# Substitutions in a minibinder against the slr0064 THUMP domain

Target, the THUMP domain of the putative RNA methyltransferase slr0064 from Synechocystis sp.: LLYRINLWSRLIYRVLMPMATVKAFNAQDLYRSIKKIDWDEYFSPEQTLQINCTGKNPQLNHSHFTALQVKNAIVDQQRDRYQRRSSVDLEQPDIVINAHIHQNHCQLSLDS

Starting minibinder, 94 residues: GPEEERERLLKEIEELLGKIFALINQVQGQISYLEKRKAAGIDPAENERRIKSKKRQLDVVIIYLTAADDTENLKIKRALKIKAVKMLRNIIAQ

Predicted structure:
Amino acid sequence: LLYRINLWSRLIYRVLMPMATVKAFNAQDLYRSIKKIDWDEYFSPEQTLQINCTGKNPQLNHSHFTALQVKNAIVDQQRDRYQRRSSVDLEQPDIVINAHIHQNHCQLSLDS
Amino acid sequence: GPEEERERLLKEIEELLGKIFALINQVQGQISYLEKRKAAGIDPAENERRIKSKKRQLDVVIIYLTAADDTENLKIKRALKIKAVKMLRNIIAQ
Repeated sequence: LLYRINLWSRLIYRVLMPMATVKAFNAQDLYRSIKKIDWDEYFSPEQTLQINCTGKNPQLNHSHFTALQVKNAIVDQQRDRYQRRSSVDLEQPDIVINAHIHQNHCQLSLDS
Repeated sequence: GPEEERERLLKEIEELLGKIFALINQVQGQISYLEKRKAAGIDPAENERRIKSKKRQLDVVIIYLTAADDTENLKIKRALKIKAVKMLRNIIAQ
């Protein structure tokens, strides 16, 4: 009984929490759109970060570049405000952001 | 003096960022064009080979851009961005 409840709890913990949907026609547009979000509402420069990207459109057709643009927009905002930034941690990140590209939009969510 | 050199480096780095954005848009547009040709059945094996080649080269550019973002040494940051620009131009020329 307790064993079955714990299994369901682990499955529930991988729920994406929607944050925002922004326009993302190309890399520059994505960068600008992401940088307008107030990331202080979600985490601090002392926390580590990982960006996962899914989906594509004609001008954002390389997921690694898309993830880099999202990361750069976030950390550039942090640098502008604090002169410090979140480090990337691919093993045990404090914060995981999912960026899903569909048509001309990017849907951002917390992955936890 | 040192302050003047720092300001010059920061300005050059900002200009390089603008160039990098423009070049990325061009490479992504080339890939999108090749994907449309492949989907239409025009030389699909060759166009797939070209798509994969450009994407692999973009992965190397990402290494340079990530390293540029990670360093606080402005001379090194500038050098890495210059290399990224050259690599992107080479991809576009293919």

The site centres on a target loop running from K56 to H62 and the following helix, which carries H64, F65 and L68. Target A27, Q28 and Y31 form one flank, and the basic K71, R79 and R85 form another. Binder helix 1 lies against the Y31 flank and the loop, while helix 2 runs from the loop to the basic patch.

All structures and binding outcomes here are computed predictions, with no experimental measurement. Each mutant is compared with the parent sequence, meaning the best design so far, and every substitution is in the binder.

## The target loop and neighbouring helices

E35Q removes the charge from a helix 1 glutamate that forms a salt bridge with target K56. The substitution is predicted to destabilize the complex. The mutant cannot be placed reliably on the target, but since glutamine is about the size of glutamate, the lost charge pair is the likely cause.

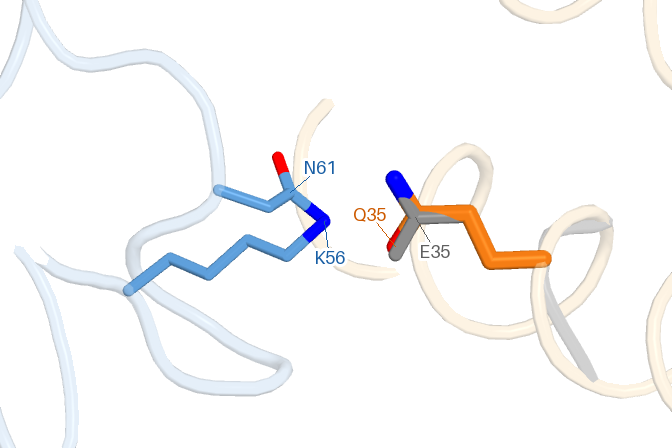
E35Q overlaid on the parent pose near target K56 and N61, with the old side chain gray, the new one orange and target residues blue. Each close-up shows one of several predicted models, with close polar atoms joined by dashes; the text counts only contacts that most of the models share.

D59L replaces a helix 2 aspartate that hydrogen bonds to target H62 and H64. Strong destabilization is predicted, and the binding geometry becomes uncertain. Leucine cannot accept hydrogen bonds, so it probably leaves both histidines without their partner.

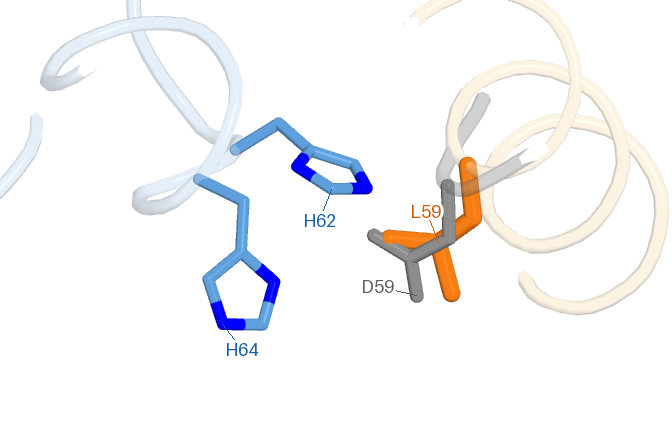
D59L beside target H62 and H64.

D59N puts an amide in place of the same histidine-bound carboxylate. This is predicted to destabilize the complex greatly, with no dependable pose. Asparagine keeps the shape and can still hydrogen bond, which suggests that the histidines need the negative charge or both acceptor oxygens.

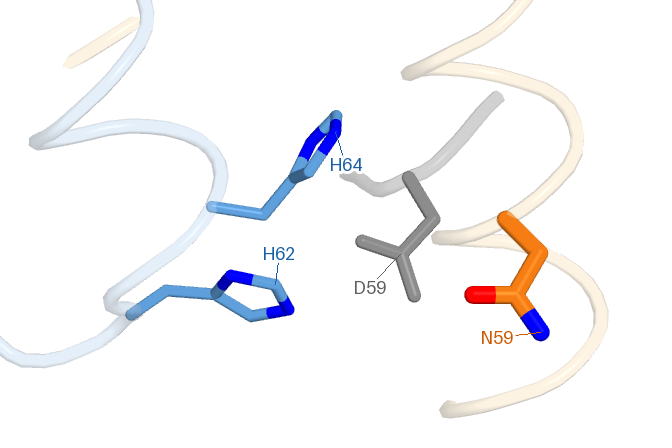
D59N with target H62 and H64.

F21I changes the helix 1 phenylalanine that rests against target A27, Q28 and Y31. The complex is predicted to be less stable. The new contacts are unresolved, though a shorter, branched side chain would plausibly cover less of this surface than the ring does.

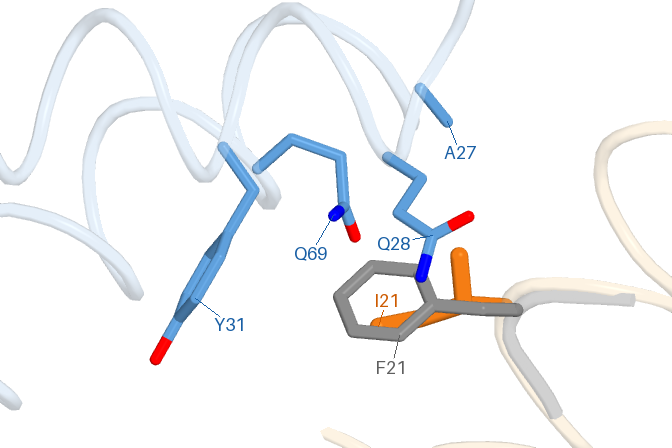
F21I overlaid on the parent pose, with target A27, Q28, Y31 and Q69.

I62W enlarges a helix 2 residue seated against target H64, F65 and L68. The prediction is a destabilized complex without a well-defined arrangement. The indole may be too bulky for the space among these side chains.

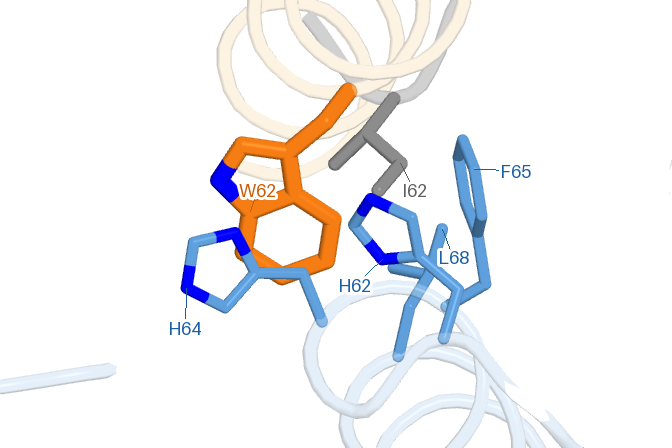
I62W among target H62, H64, F65 and L68.

Q28R alters the helix 1 glutamine that lies against target Q59 and L60 and makes backbone-mediated hydrogen bonds with target N61. It is predicted to destabilize the complex severely, and no trustworthy pose emerges. Arginine is longer and its side chain only donates hydrogen bonds, so it probably cannot reproduce the amide's fit to the loop.

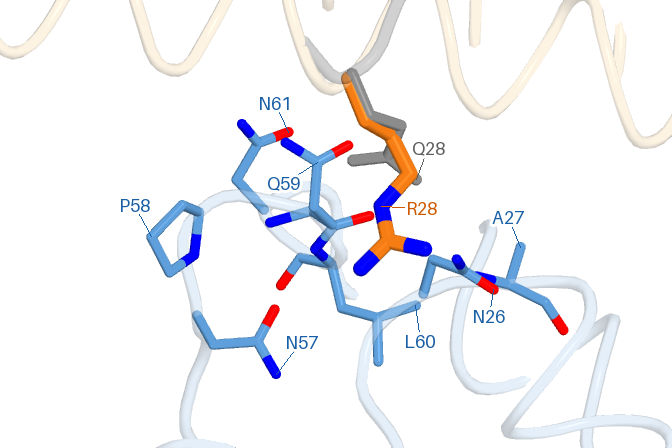
Q28R overlaid on the parent pose, near target N26, A27 and the loop from N57 to N61.

Q28N with I62A shortens both that loop-binding glutamine and the isoleucine that meets target H64, F65 and L68. Together they are predicted to cause a large destabilization, leaving the binder's placement unclear. Reduced reach toward the loop and lost nonpolar surface could each contribute, and this mutant does not separate them.

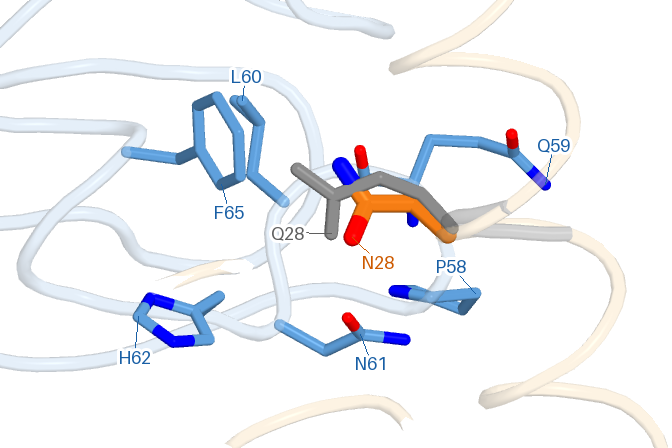
Q28N overlaid on the parent pose, with target P58 through H62 and F65.

F21I with E35P changes the ring on the target's Y31 flank and the partner of target K56. The pair is predicted to destabilize the complex strongly, and its contacts cannot be assigned. Because F21I alone costs less, proline probably adds harm by removing the salt bridge or distorting helix 1.

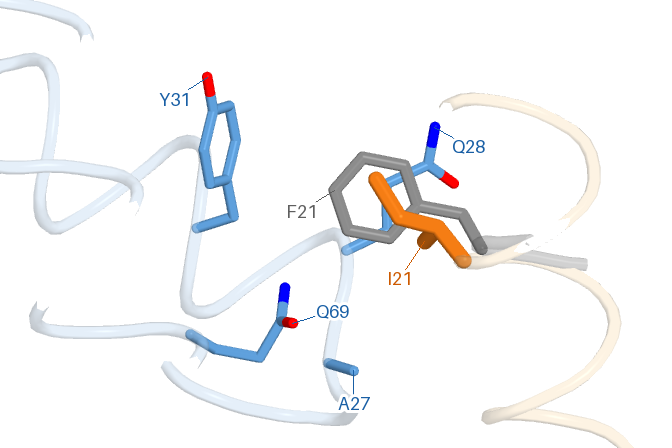
F21I from the double mutant, overlaid on the parent pose near target A27, Q28, Y31 and Q69.

D59I puts a branched hydrocarbon where aspartate bonds to target H62 and H64. Destabilization is predicted, again without a reliable pose. Loss of the carboxylate fits this result, though it does not explain why isoleucine costs less than leucine or asparagine.

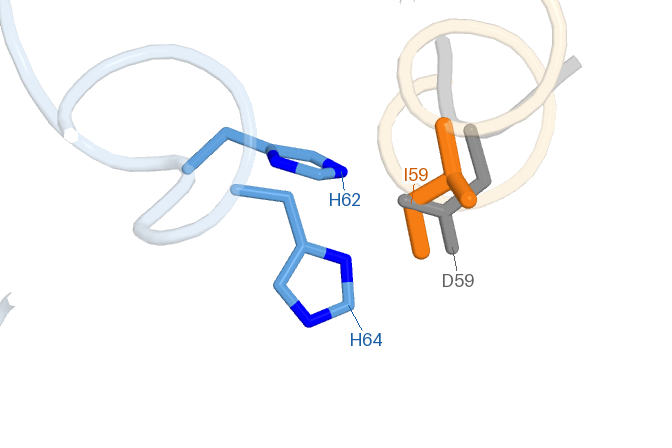
D59I overlaid on the parent pose beside target H62 and H64.

Q28M swaps the glutamine bonded to target N61 for a nonpolar side chain of similar length. It is predicted to destabilize the complex. The geometry is uncertain, but length alone seems insufficient, and the loop probably needs the amide too.

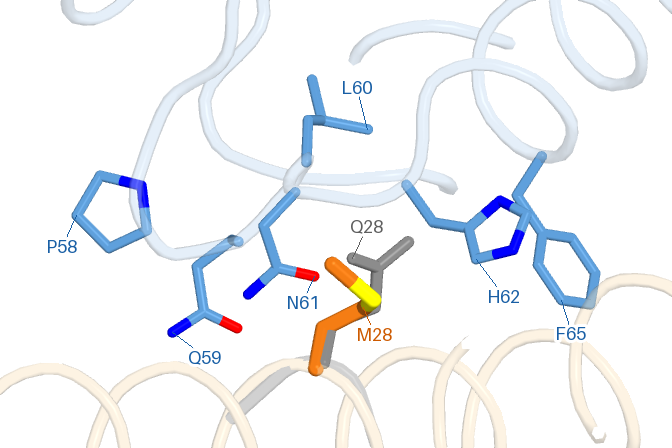
Q28M overlaid on the parent pose, with target P58 through H62 and F65.

## The basic patch and the Y31 flank

L58M and D69S come together in helix 2. Binder L58 contacts target H62 and F65, while binder D69 forms salt bridges with target K71, R79 and R85 but sits near the acidic target D76. The pair is predicted to stabilize the complex, and this mutant becomes the parent sequence.

Binder S69 hydrogen bonds to target N72 and keeps the backbone bond to target R79, and binder D70 gains a salt bridge with target K71. Binder M58 only grazes target H62, binder I62 and L65 loosen from target L68, and binder K55 loses its bond to the target N61 backbone. Relief of the repulsion from target D76 may outweigh these losses, although neither substitution is tested alone.

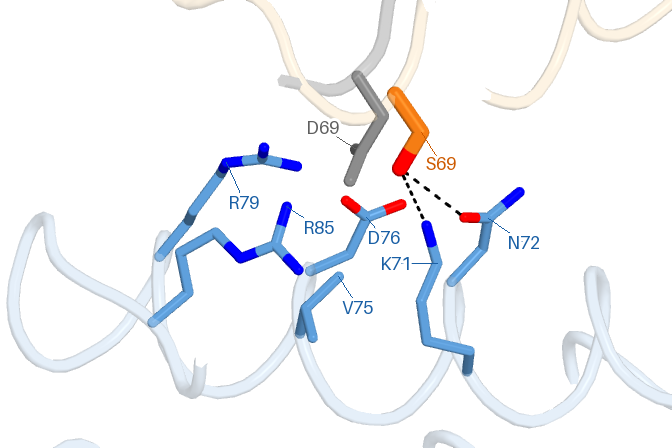
D69S among target K71, N72, V75, D76, R79 and R85.

L17K replaces a helix 1 leucine that has no lasting contact with the target. A large stabilization is predicted, and the substitution is carried forward. The lysine lies along target Y31 and hydrogen bonds to it, while binder K55 regains its bond to the target N61 backbone. Lysine probably suits tyrosine because its methylenes can cover the ring while its amine reaches a polar partner.

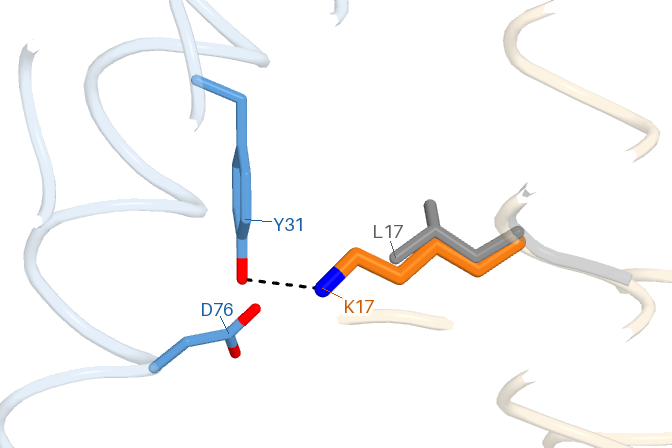
L17K with target Y31 and D76.

## The surface around target F65

L65F puts a ring on helix 2 where leucine now only brushes target F65 and L68. It is predicted to destabilize the complex markedly. The phenylalanine does pack against both residues, but the hydrogen bonds from binder K55 to target N61 and from binder S69 to target K71 disappear. The extra bulk may shift the helix away from its polar partners.

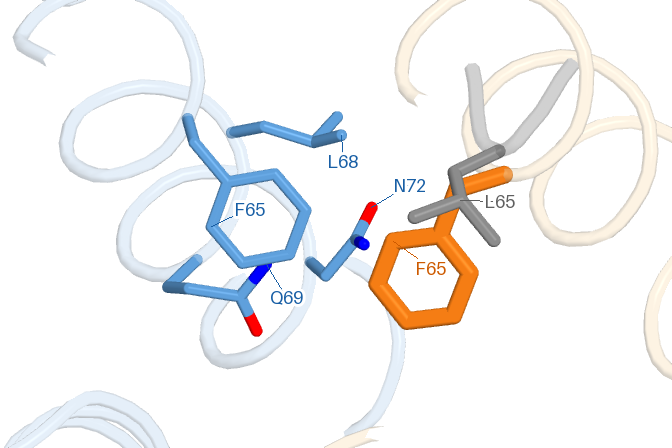
L65F against target F65, L68, Q69 and N72.

I62V trims one carbon from the isoleucine that currently touches target H62, H64 and F65. The complex is predicted to gain stability, so valine enters the parent sequence. It keeps contact with target H64 and F65, and binder D59 recovers a hydrogen bond to target H64. A slightly smaller side chain may let helix 2 settle closer to the histidines.

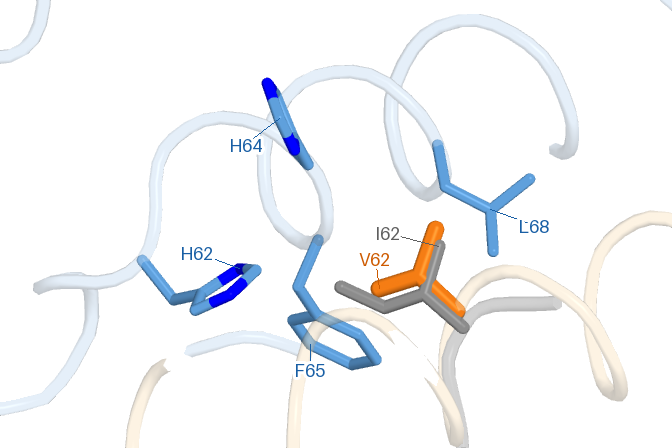
I62V among target H62, H64, F65 and L68.

## The loop edge and nearby binder surface

I31V and S32Q alter neighbours in helix 1. Binder I31 leans on target N61, while binder S32 touches target P58 and hydrogen bonds to its backbone and to target N61. Predicted stability is essentially unchanged, and the parent sequence stays. Both new residues keep the packing, but glutamine lacks the serine's hydrogen bonds, suggesting that these add little net benefit.

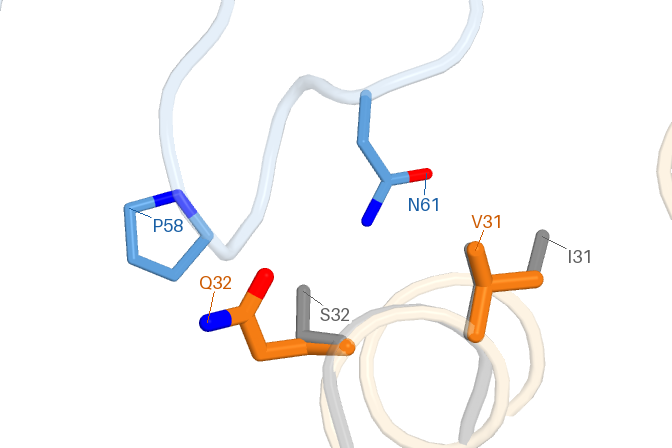
I31V and S32Q beside target P58 and N61.

G29L adds a side chain where helix 1 only skims target P58 and Q59. The effect is predicted to be neutral, and the substitution is not kept. Leucine rests on target Q59, while binder Q28 trades one hydrogen bond to target N61 for contacts with target L60, including a bond to its backbone. The gains and losses may cancel.

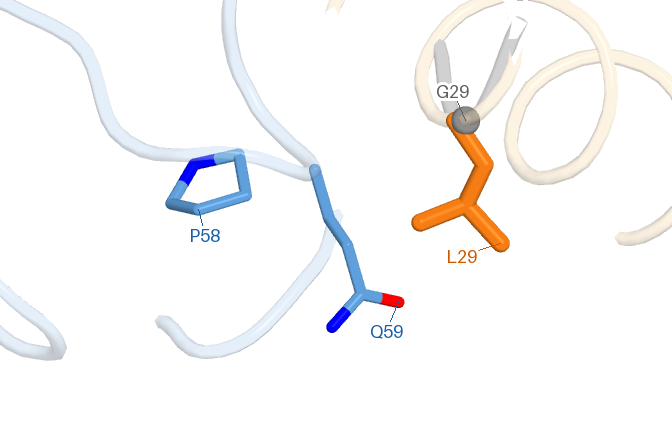
G29L next to target P58 and Q59.

Q30R in helix 1 and S53N in helix 2 change residues with no persistent target contact. They are predicted neither to stabilize nor to destabilize the complex appreciably, and are not retained. Neither new side chain engages the target, which probably explains the result.

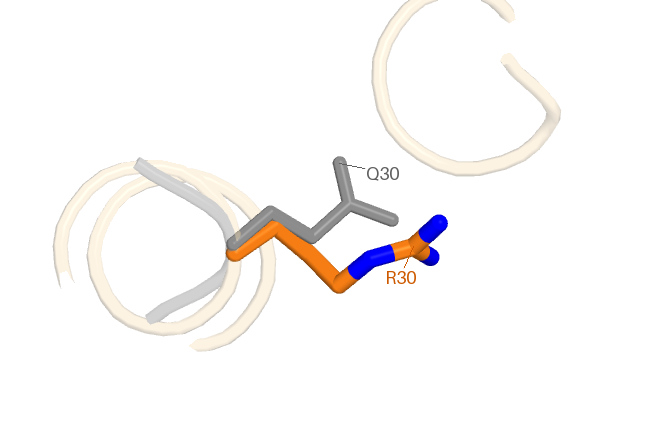
Q30R, with no target residue near enough to draw.

## The histidine pair and aromatic contacts

K17A with D59Y removes the lysine bound to target Y31 and the aspartate bound to target H62 and H64. The prediction is a much less stable complex. Alanine makes no lasting target contact, and tyrosine lies against the histidines without hydrogen bonding. Binder S69 also loses its bond to target K71. Earlier mutants suggest that both substitutions hurt, but their shares are unknown.

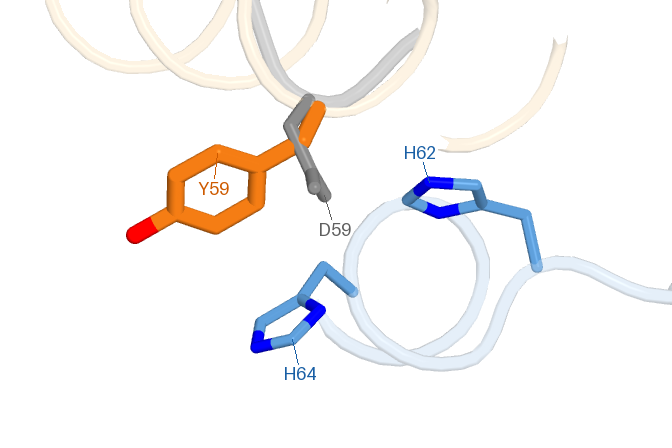
D59Y against target H62 and H64.

V62Y places a large aromatic where valine meets target H64 and F65. This is predicted to destabilize the complex strongly. Tyrosine keeps those contacts and also reaches target L68, yet binder Q28, I31 and S32 each lose an interaction with target N61. As with tryptophan, bulk is the likely problem, here apparently prying helix 1 from the loop.

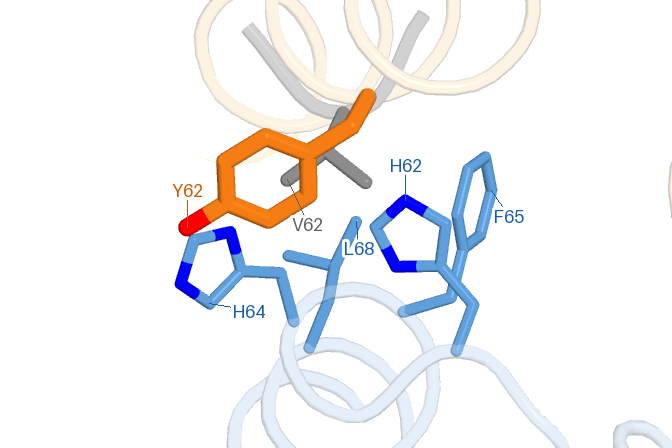
V62Y among target H62, H64, F65 and L68.

## The whole interface

The best design carries L17K, L58M, I62V and D69S. It has a confidently modelled interface and is predicted to form a far more stable complex than the starting minibinder.

Final sequence: GPEEERERLLKEIEELKGKIFALINQVQGQISYLEKRKAAGIDPAENERRIKSKKRQMDVVVIYLTAASDTENLKIKRALKIKAVKMLRNIIAQ

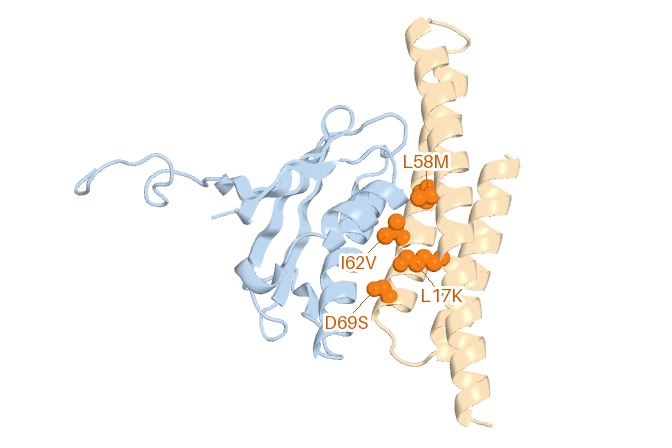
The final complex, with the target pale blue, the binder pale orange and side chains that differ from the start as orange spheres.

On binder helix 1, the predictions favor lysine at 17 and phenylalanine at 21 against the target's Y31 flank, glutamine at 28 for the loop around target N61, and an acid at 35 opposite target K56. On helix 2, they favor aspartate at 59 for target H62 and H64, with modest aliphatic side chains against target F65: valine at 62 and leucine at 65. Methionine at 58 and serine at 69 are favored as a pair, leaving binder D70 and E72 to form salt bridges with the basic patch.

Binder positions 29 to 32 and 53 tolerate the substitutions tried, without predicted gain. The predictions argue against removing the carboxylate at 59, replacing the glutamine at 28, or putting aromatic rings at 62 or 65, where added packing can come at the expense of hydrogen bonds elsewhere in the interface.